The target was a DUF2267 domain-containing protein from Ferrovibrio.

Target sequence: MAMNEEEQSKVTRESFVATWEALINGGVSREIVAAIAMSMALAELTSLFGKAVTAHGLEKLPDTIRSGAFDAKK

Starting antibody Fv, with its heavy chain (HC) and light chain (LC) each numbered sequentially: VH: QVQLVQSGAEVKKPGASVKVSCKAFGYILNNYNVHWVRQAPGQGLEWVGWINPDIGITRYAQKFQGRVTMTRDTSISTAYMELSRLRSDDTAVYYCARPLYQWDDALGSWGQGTMVTVSS VL: DIQMTQSPSSVSASVGDRVTIACQASQYIKDFLNWYQQRPGKAPQLLIYAASTLNSGVPSRFSGSGSGTDFTLTINSLQPEDFATYYCQQDKREPWTFGGGTKLEIK

In silico complex, binder last:
């Protein structure tokens, strides 16, 4: 039985948070963790959607950042 | 599997307010912006704004600034759009919509629409 | 604001015909152009995004082309279910503006 989108999102978020925290607690710098996570995500998105679609979507990120979507909560 | 279900039709008098709900199924509401688009009878589509349900930030088309408020209740996977000081030219079907992907604004999933009629 | 101009506003065609619909932006939008289909009484449905990329499940008789300011939606070999209104929309710069629509009617 395949997980639905909601189940997949929940499992993924929980797993990434746990791994991220373990790396930081184990002494890996936040910059290295973030840089490698970004590289892995870009490679996968490029594989799934191709260069043109991936680049198209990434052009939205500056405005998304400026909107405050990634600011610390509260 | 992704579905957006909106509240039922509303009839309002000029000067009143209306609050339309949009309940998300099949995905986590917080992961995608929710857009609102309206369509007056026999007319085209008009973007109203969006809300980021995770942190509650909003962007509105300037035409609606000061009259529209978008909110959400993530505990029930629901987004809201409230439009105040209604006038007859606010009569329209109001749609909520979700982007195809988290990072774009191409609207891949749409609610069924909520007819709001403003008449004296 | 970026104005989107569609032409024609309506077109009559027969099943099996090839139809093209034009959309022009008042400013450069690169490939930030989406196409929607709206059947009577229904919500719009996304057909094409990024000017030329077909959304999943959309028949291959639909295609989009263009970049910059001039864009075209093409429907090859029209089917009965294609008689609807078509909207372009730019998503380069807020507010996300739509074209006025093109109503495709049976001849």
């Amino acid at each position: 039985m395949a997980m639905n989108e909601e189940e997949q999102s929940k499992v993924t978020r929980e797993s990434f948070v746990a791994t991220w925290e373990a790396l930081i607690n184990g002494g890996v710098s936040r910059e290295i963790v973030a840089a490698i996570a970004m590289s892995m995500a870009l490679a996968e998105l490029t594989s799934l959607f191709g260069k043109a679609v991936t680049a198209h979507g990434l052009e939205k990120l500056p405005d998304t950042i400026r909107s405050g979507a990634f600011d610390a909560k509260k | 599997q992704v579905q957006l279900v909106q509240s039922g039709a509303e009839v309002k008098k000029p000067g009143a307010s209306v609050k339309v709900s949009c309940k998300a199924f099949g995905y986590i509401l917080n992961n995608y912006n929710v857009h609102w688009v309206r369509q007056a009878p026999g007319q085209g589509l008009e973007w109203v704004g969006w809300i980021n349900p995770d942190i509650g930030i909003t962007r509105y088309a300037q035409k609606f600034q000061g009259r529209v408020t978008m909110t959400r209740d993530t505990s029930i996977s629901t987004a809201y759009m409230e439009l105040s000081r209604l006038r007859s030219d606010d009569t329209a079907v109001y749609y909520c919509a979700r982007p195809l992907y988290q990072w774009d604004d191409a609207l891949g999933s749409w609610g069924q629409g909520t007819m709001v009629t403003v008449s004296s | 604001d970026i104005q989107m101009t569609q032409s024609p506003s309506s077109v009559s065609a027969s099943v099996g015909d090839r139809v093209t619909i034009a959309c022009q932006a008042s400013q450069y939008i690169k490939d930030f152009l989406n196409w929607y289909q709206q059947r009577p009484g229904k919500a719009p449905q996304l057909l094409i995004y990024a000017a030329s990329t077909l959304n999943s499940g959309v028949p291959s008789r639909f295609s989009g082309s263009g970049s910059g300011t001039d864009f075209t939606l093409t429907i090859n070999s029209l089917q009965p279910e294609d008689f609807a209104t078509y909207y372009c929309q730019q998503d380069k710069r807020e507010p996300w503006t739509f074209g006025g629509g093109t109503k495709l009617e049976i001849k």

All structures and effects on binding were computed, and none was measured by experiment.

## Step 1: HC position 55

The first mutation put valine in place of HC Ile55, a CDR-H2 residue that rested against target Ala69 and Lys73. It can be regarded as a predicted upgrade to binding, and the variant became the template for further mutation. Valine, one carbon smaller, kept only the contact with Lys73, so the contacts did not explain the gain.

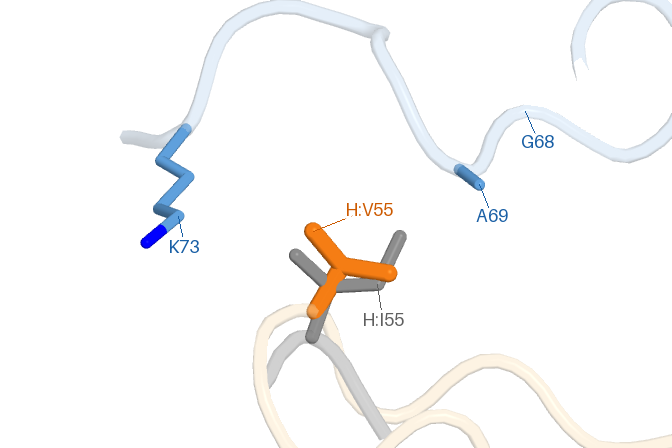
Valine (orange) in place of HC Ile55 (gray), with target Gly68, Ala69 and Lys73 in blue. Each close-up shows one of several predicted models, with close polar atoms joined by dashes; the discussion ignores those that don't recur across predictions.

## Step 2: LC position 30

Arginine was introduced in place of LC Lys30, which lay along target Glu59 from CDR-L1 and formed a salt bridge with it. The computed consequence was that binding worsened, and lysine was retained. Arginine preserved the salt bridge but not the packing, suggesting that its broad guanidinium group fitted less well than the slimmer lysine.

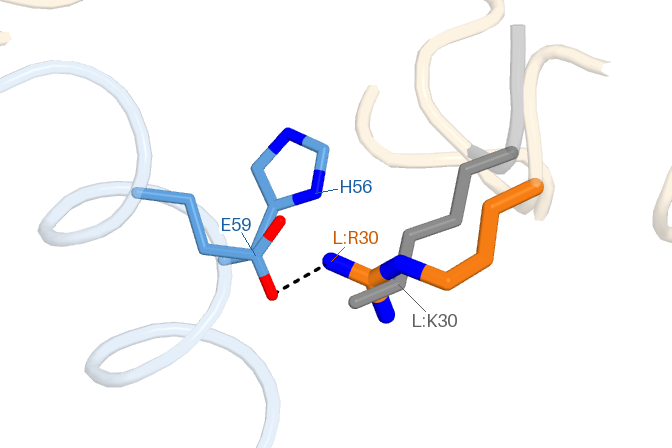
Arginine in place of LC Lys30, with target His56 and Glu59.

## Step 3: LC position 31

Asparagine was tested in place of LC Asp31, which was hydrogen-bonded to target His56 and packed against it. For this mutation, predicted binding was far lower, and the template stood. The complex could not be modelled with confidence, leaving no contacts to interpret. Since the two side chains are nearly the same shape, the negative charge probably mattered beside the histidine.

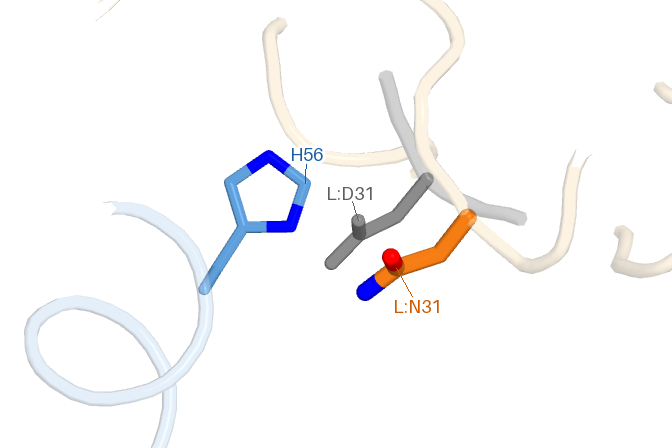
Asparagine in place of LC Asp31, with target His56.

## Step 4: HC position 52

Binding was next evaluated for phenylalanine in place of HC Asn52, a CDR-H2 residue that only grazed target Ala69. The mutation hurt predicted binding severely and was discarded. No reliable arrangement of the complex emerged. The ring may have been too large for the site, or asparagine may have helped to shape the loop.

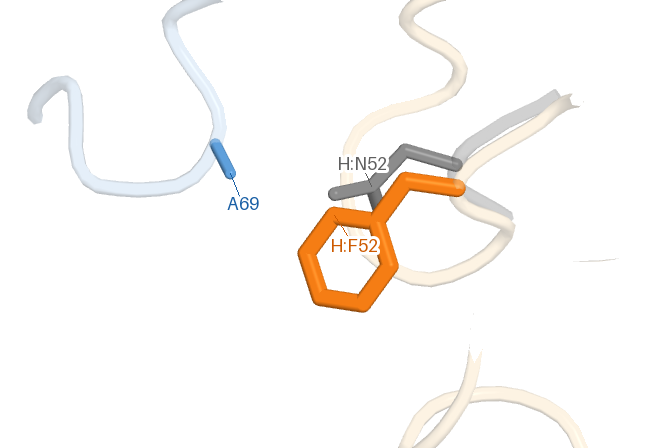
Phenylalanine in place of HC Asn52, with target Ala69.

## Step 5: HC position 54

This step examined tryptophan in place of HC Asp54, the CDR-H2 salt-bridge partner of target Lys73. The prediction was greatly reduced binding, so aspartate stayed. The antibody could not be placed on the target with any certainty. Loss of the charge pair and the bulk of the indole ring could both have contributed.

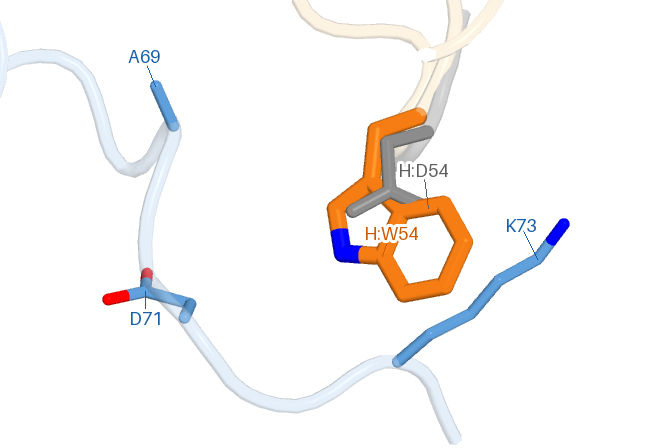
Tryptophan in place of HC Asp54, with target Ala69, Asp71 and Lys73.

## Step 6: HC position 57

Further along CDR-H2, phenylalanine was put in place of HC Ile57, which sat against target Gly68. This amounted to a downgrade in modelled binding and was not adopted. The ring touched target Ser67, Gly68 and Ala69, but HC Asp54 lost its salt bridge to target Lys73, and HC Tyr27 and Tyr32 lost their contacts with target Glu5. Accommodating the ring apparently shifted the antibody at the expense of more useful interactions.

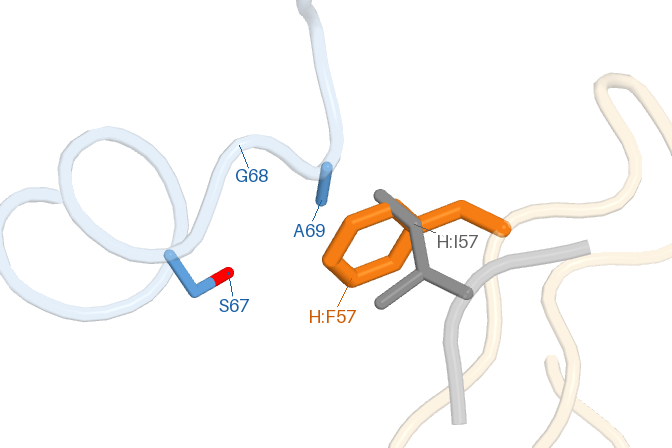
Phenylalanine in place of HC Ile57, with target Ser67, Gly68 and Ala69.

## Step 7: HC position 54

The next mutation was glycine in place of HC Asp54, the residue paired with target Lys73. Its predicted effect was weaker binding, and the template was unchanged. Glycine made only marginal contact with the lysine, while HC Ile57 gained packing against target Ser67. With both a very small and a very large replacement scoring lower, the missing salt bridge was the simplest shared explanation.

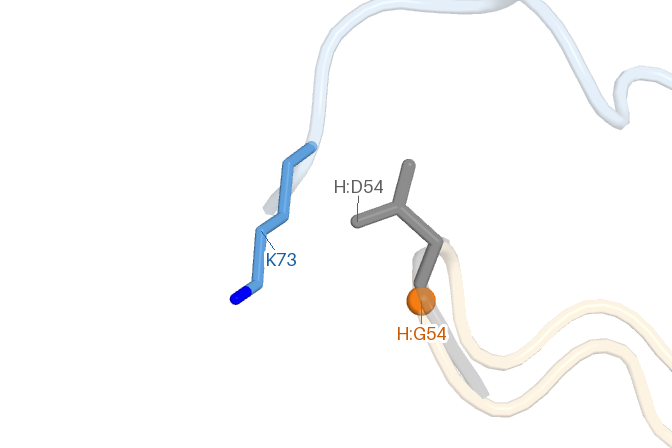
Glycine in place of HC Asp54, with target Lys73.

## Step 8: HC position 31

Aspartate was introduced in place of HC Asn31 in CDR-H1, which in the template only brushed target Ser9 and Arg13. For this variant, computed binding was higher, and it became the template, still carrying HC Val55. The aspartate formed a salt bridge with Arg13. Adding a complementary charge with almost no change in size probably accounted for the gain.

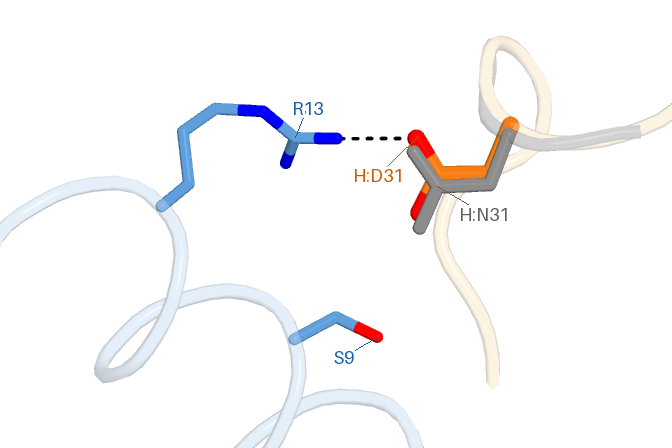
Aspartate in place of HC Asn31, with target Ser9 and Arg13.

## Step 9: LC position 30

Binding was evaluated on the updated template for arginine in place of LC Lys30, which still made both packing and ionic contact with target Glu59. The mutation again hurt predicted binding and was set aside. As before, only the salt bridge survived, supporting the inference that shape mattered here as well as charge.

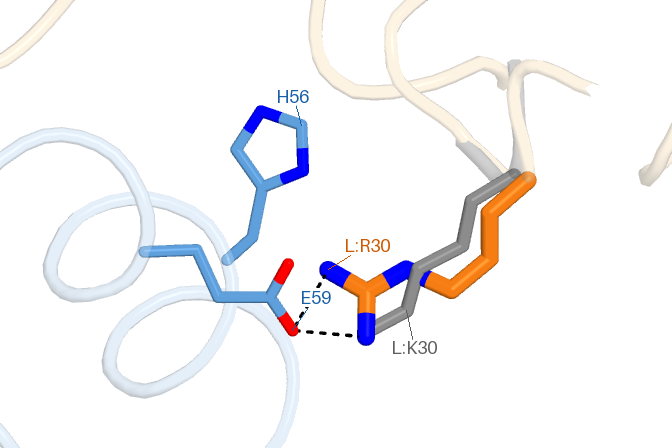
Arginine in place of LC Lys30, shown beside target His56 and Glu59.

## Step 10: HC position 57

Leucine was examined in place of HC Ile57, the residue lying against target Gly68. The prediction was essentially no effect on binding, and isoleucine was kept. Leucine rested on the adjacent Ser67 instead. One small contact seemed to substitute for another, so the site appeared to accept an aliphatic isomer more readily than the larger phenylalanine.

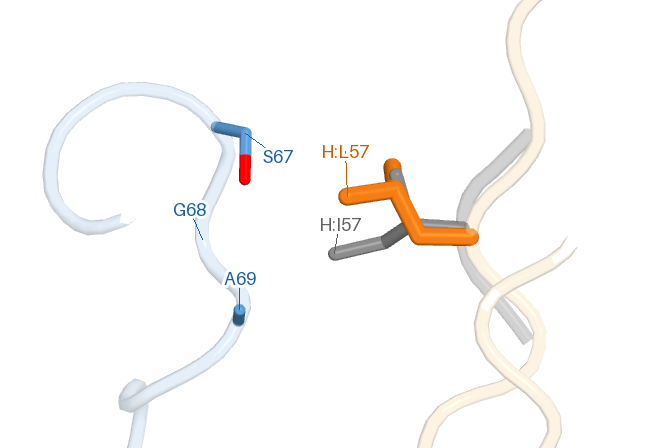
Leucine in place of HC Ile57, with target Ser67, Gly68 and Ala69.

## Step 11: HC position 104

In CDR-H3, isoleucine was put in place of HC Asp104, which had no persistent contact with the target. This counted as an upgrade to predicted binding and joined the two earlier mutations in the template. Isoleucine itself only skimmed target Val53, His56 and Gly57, but its neighbour HC Trp103 gained packing against target Val53 and Thr54. Exchanging a charge for a hydrophobic side chain may have let the loop settle more closely on this helix.

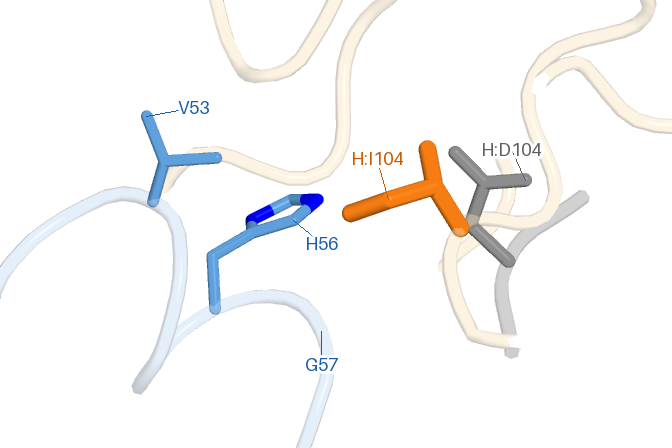
Isoleucine in place of HC Asp104, with target Val53, His56 and Gly57.

## Step 12: LC position 50

Asparagine was tested in place of LC Ala50, a CDR-L2 residue that abutted target His56. The modelled consequence was that binding worsened sharply, and alanine remained. Asparagine kept the packing and added a hydrogen bond to His56, while LC Lys30 regained packing against target Glu59, so the contacts did not account for the loss. Crowding, or the cost of burying a polar amide, may have been responsible.

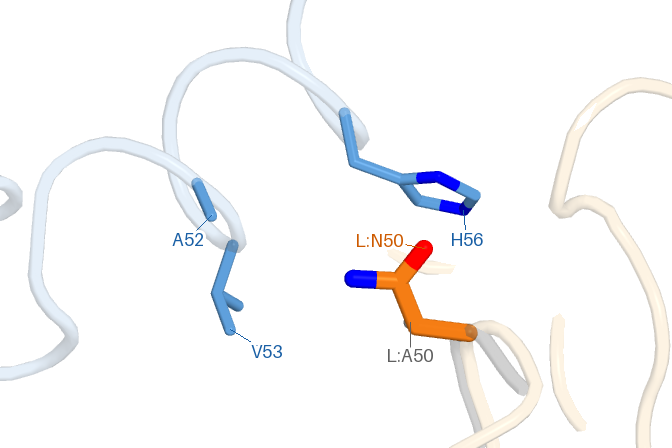
Asparagine in place of LC Ala50, with target Ala52, Val53 and His56.

## Step 13: LC position 32

Tyrosine was introduced in place of LC Phe32, whose ring in CDR-L1 lay across target His56, Glu59 and Lys60. For this mutation, predicted binding was about steady, and the template was left as it was. Tyrosine packed against His56 and Lys60 and hydrogen-bonded to Glu59 and the His56 backbone. However, HC Trp103 lost contact with target Val53, Thr54 and Gly57, which plausibly cancelled the benefit of the new bonds.

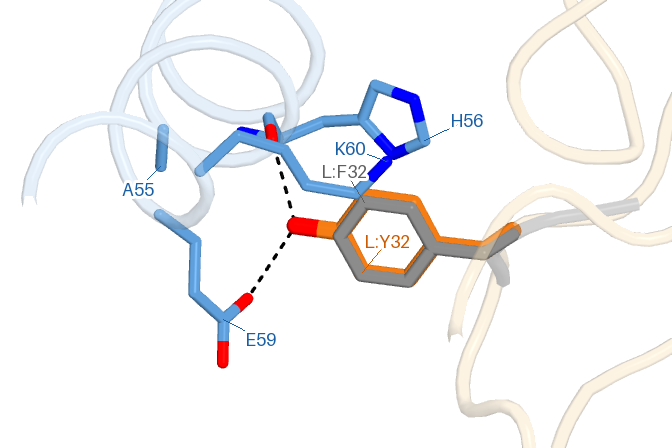
Tyrosine in place of LC Phe32, with target Ala55, His56, Glu59 and Lys60.

## Step 14: HC position 105

Binding was evaluated for threonine in place of HC Asp105, which formed a salt bridge from CDR-H3 to target Lys60. The mutation neither helped nor hurt computed binding appreciably and was not carried forward. Threonine packed against Lys60, and the backbone of LC Lys92 gained a hydrogen bond to the same residue. Together, these contacts may have compensated for the lost charge pair.

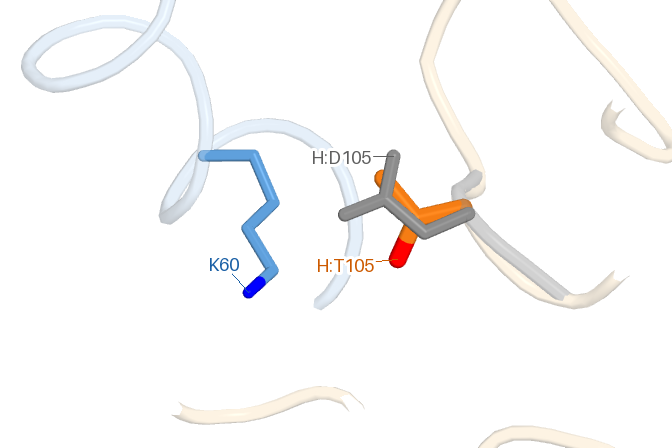
Threonine in place of HC Asp105, with target Lys60.

## Step 15: LC position 50

This step examined threonine in place of LC Ala50, whose methyl group met target His56. The prediction was reduced binding, and alanine was retained. Threonine still touched His56, so no lost contact explained the result. Like asparagine, it is larger and more polar than alanine, which suggested a tight site suited to a small nonpolar residue.

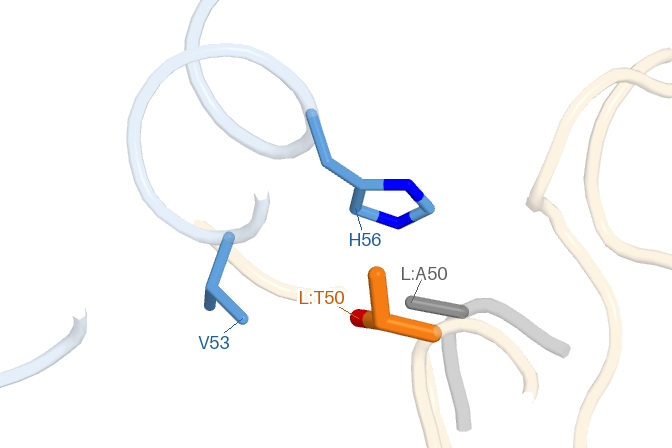
Threonine in place of LC Ala50, with target Val53 and His56.

## Step 16: HC position 98

Leucine was put in place of HC Arg98, which formed a salt bridge with target Glu5 from the base of CDR-H3. This represented a large downgrade in predicted binding, and arginine was kept. Leucine made no lasting contact with the target, and the hydrogen bond from HC Tyr32 to Glu5 also disappeared. Arginine probably both balanced the glutamate's charge and held it within reach of the tyrosine.

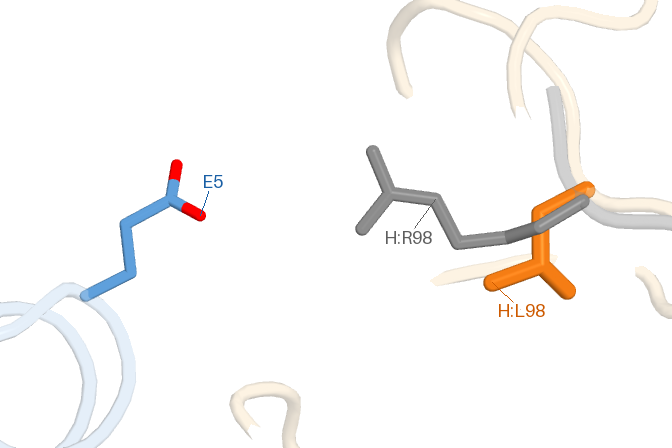
Leucine in place of HC Arg98, with target Glu5.

## The final design and the target's preferences

The best design overall was the template from step 11, with valine in place of HC Ile55, aspartate in place of HC Asn31 and isoleucine in place of HC Asp104. Its predicted binding was far better than that of the starting antibody, and its interface was modelled with moderate confidence.

Final sequence: VH: QVQLVQSGAEVKKPGASVKVSCKAFGYILNDYNVHWVRQAPGQGLEWVGWINPDVGITRYAQKFQGRVTMTRDTSISTAYMELSRLRSDDTAVYYCARPLYQWIDALGSWGQGTMVTVSS VL: DIQMTQSPSSVSASVGDRVTIACQASQYIKDFLNWYQQRPGKAPQLLIYAASTLNSGVPSRFSGSGSGTDFTLTINSLQPEDFATYYCQQDKREPWTFGGGTKLEIK

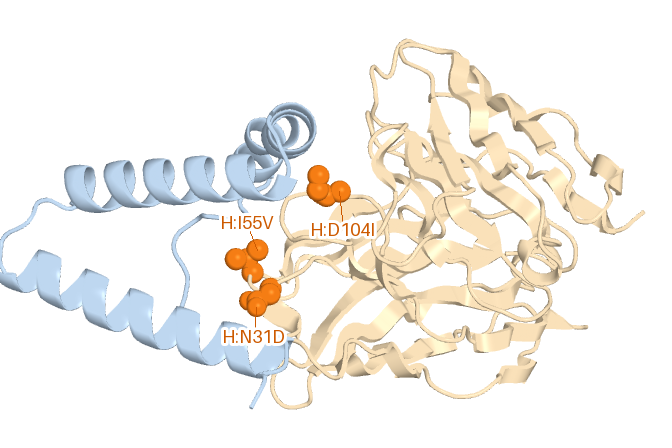
The final complex, with the target in pale blue, the antibody in pale orange and the side chains that differ from the start as orange spheres.

The predictions favoured a binder that met the target's charges with complementary ones: HC Arg98 for target Glu5, HC Asp31 for target Arg13, HC Asp54 for target Lys73, and lysine rather than arginine at LC position 30 for target Glu59. Around target His56, they favoured an acidic LC Asp31, a small LC Ala50 and an aromatic ring, either phenylalanine or tyrosine, at LC position 32. The helical surface from target Leu45 to Gly57 was covered by HC Tyr101 and Trp103, neither of which was varied, and isoleucine was preferred to aspartate beside them at HC position 104. Near the target's C-terminal loop, modest aliphatic residues fared best, namely valine at HC position 55 and isoleucine or leucine at 57.

The predictions disfavoured bulky aromatic residues at HC positions 52, 54 and 57, larger polar residues at LC position 50, and the neutral replacements tried for LC Asp31, HC Asp54 and HC Arg98, although HC Asp105 tolerated threonine. Extra hydrogen bonds alone did not improve computed binding, which was best served by matched charges and by side chains that fitted without disturbing their neighbours.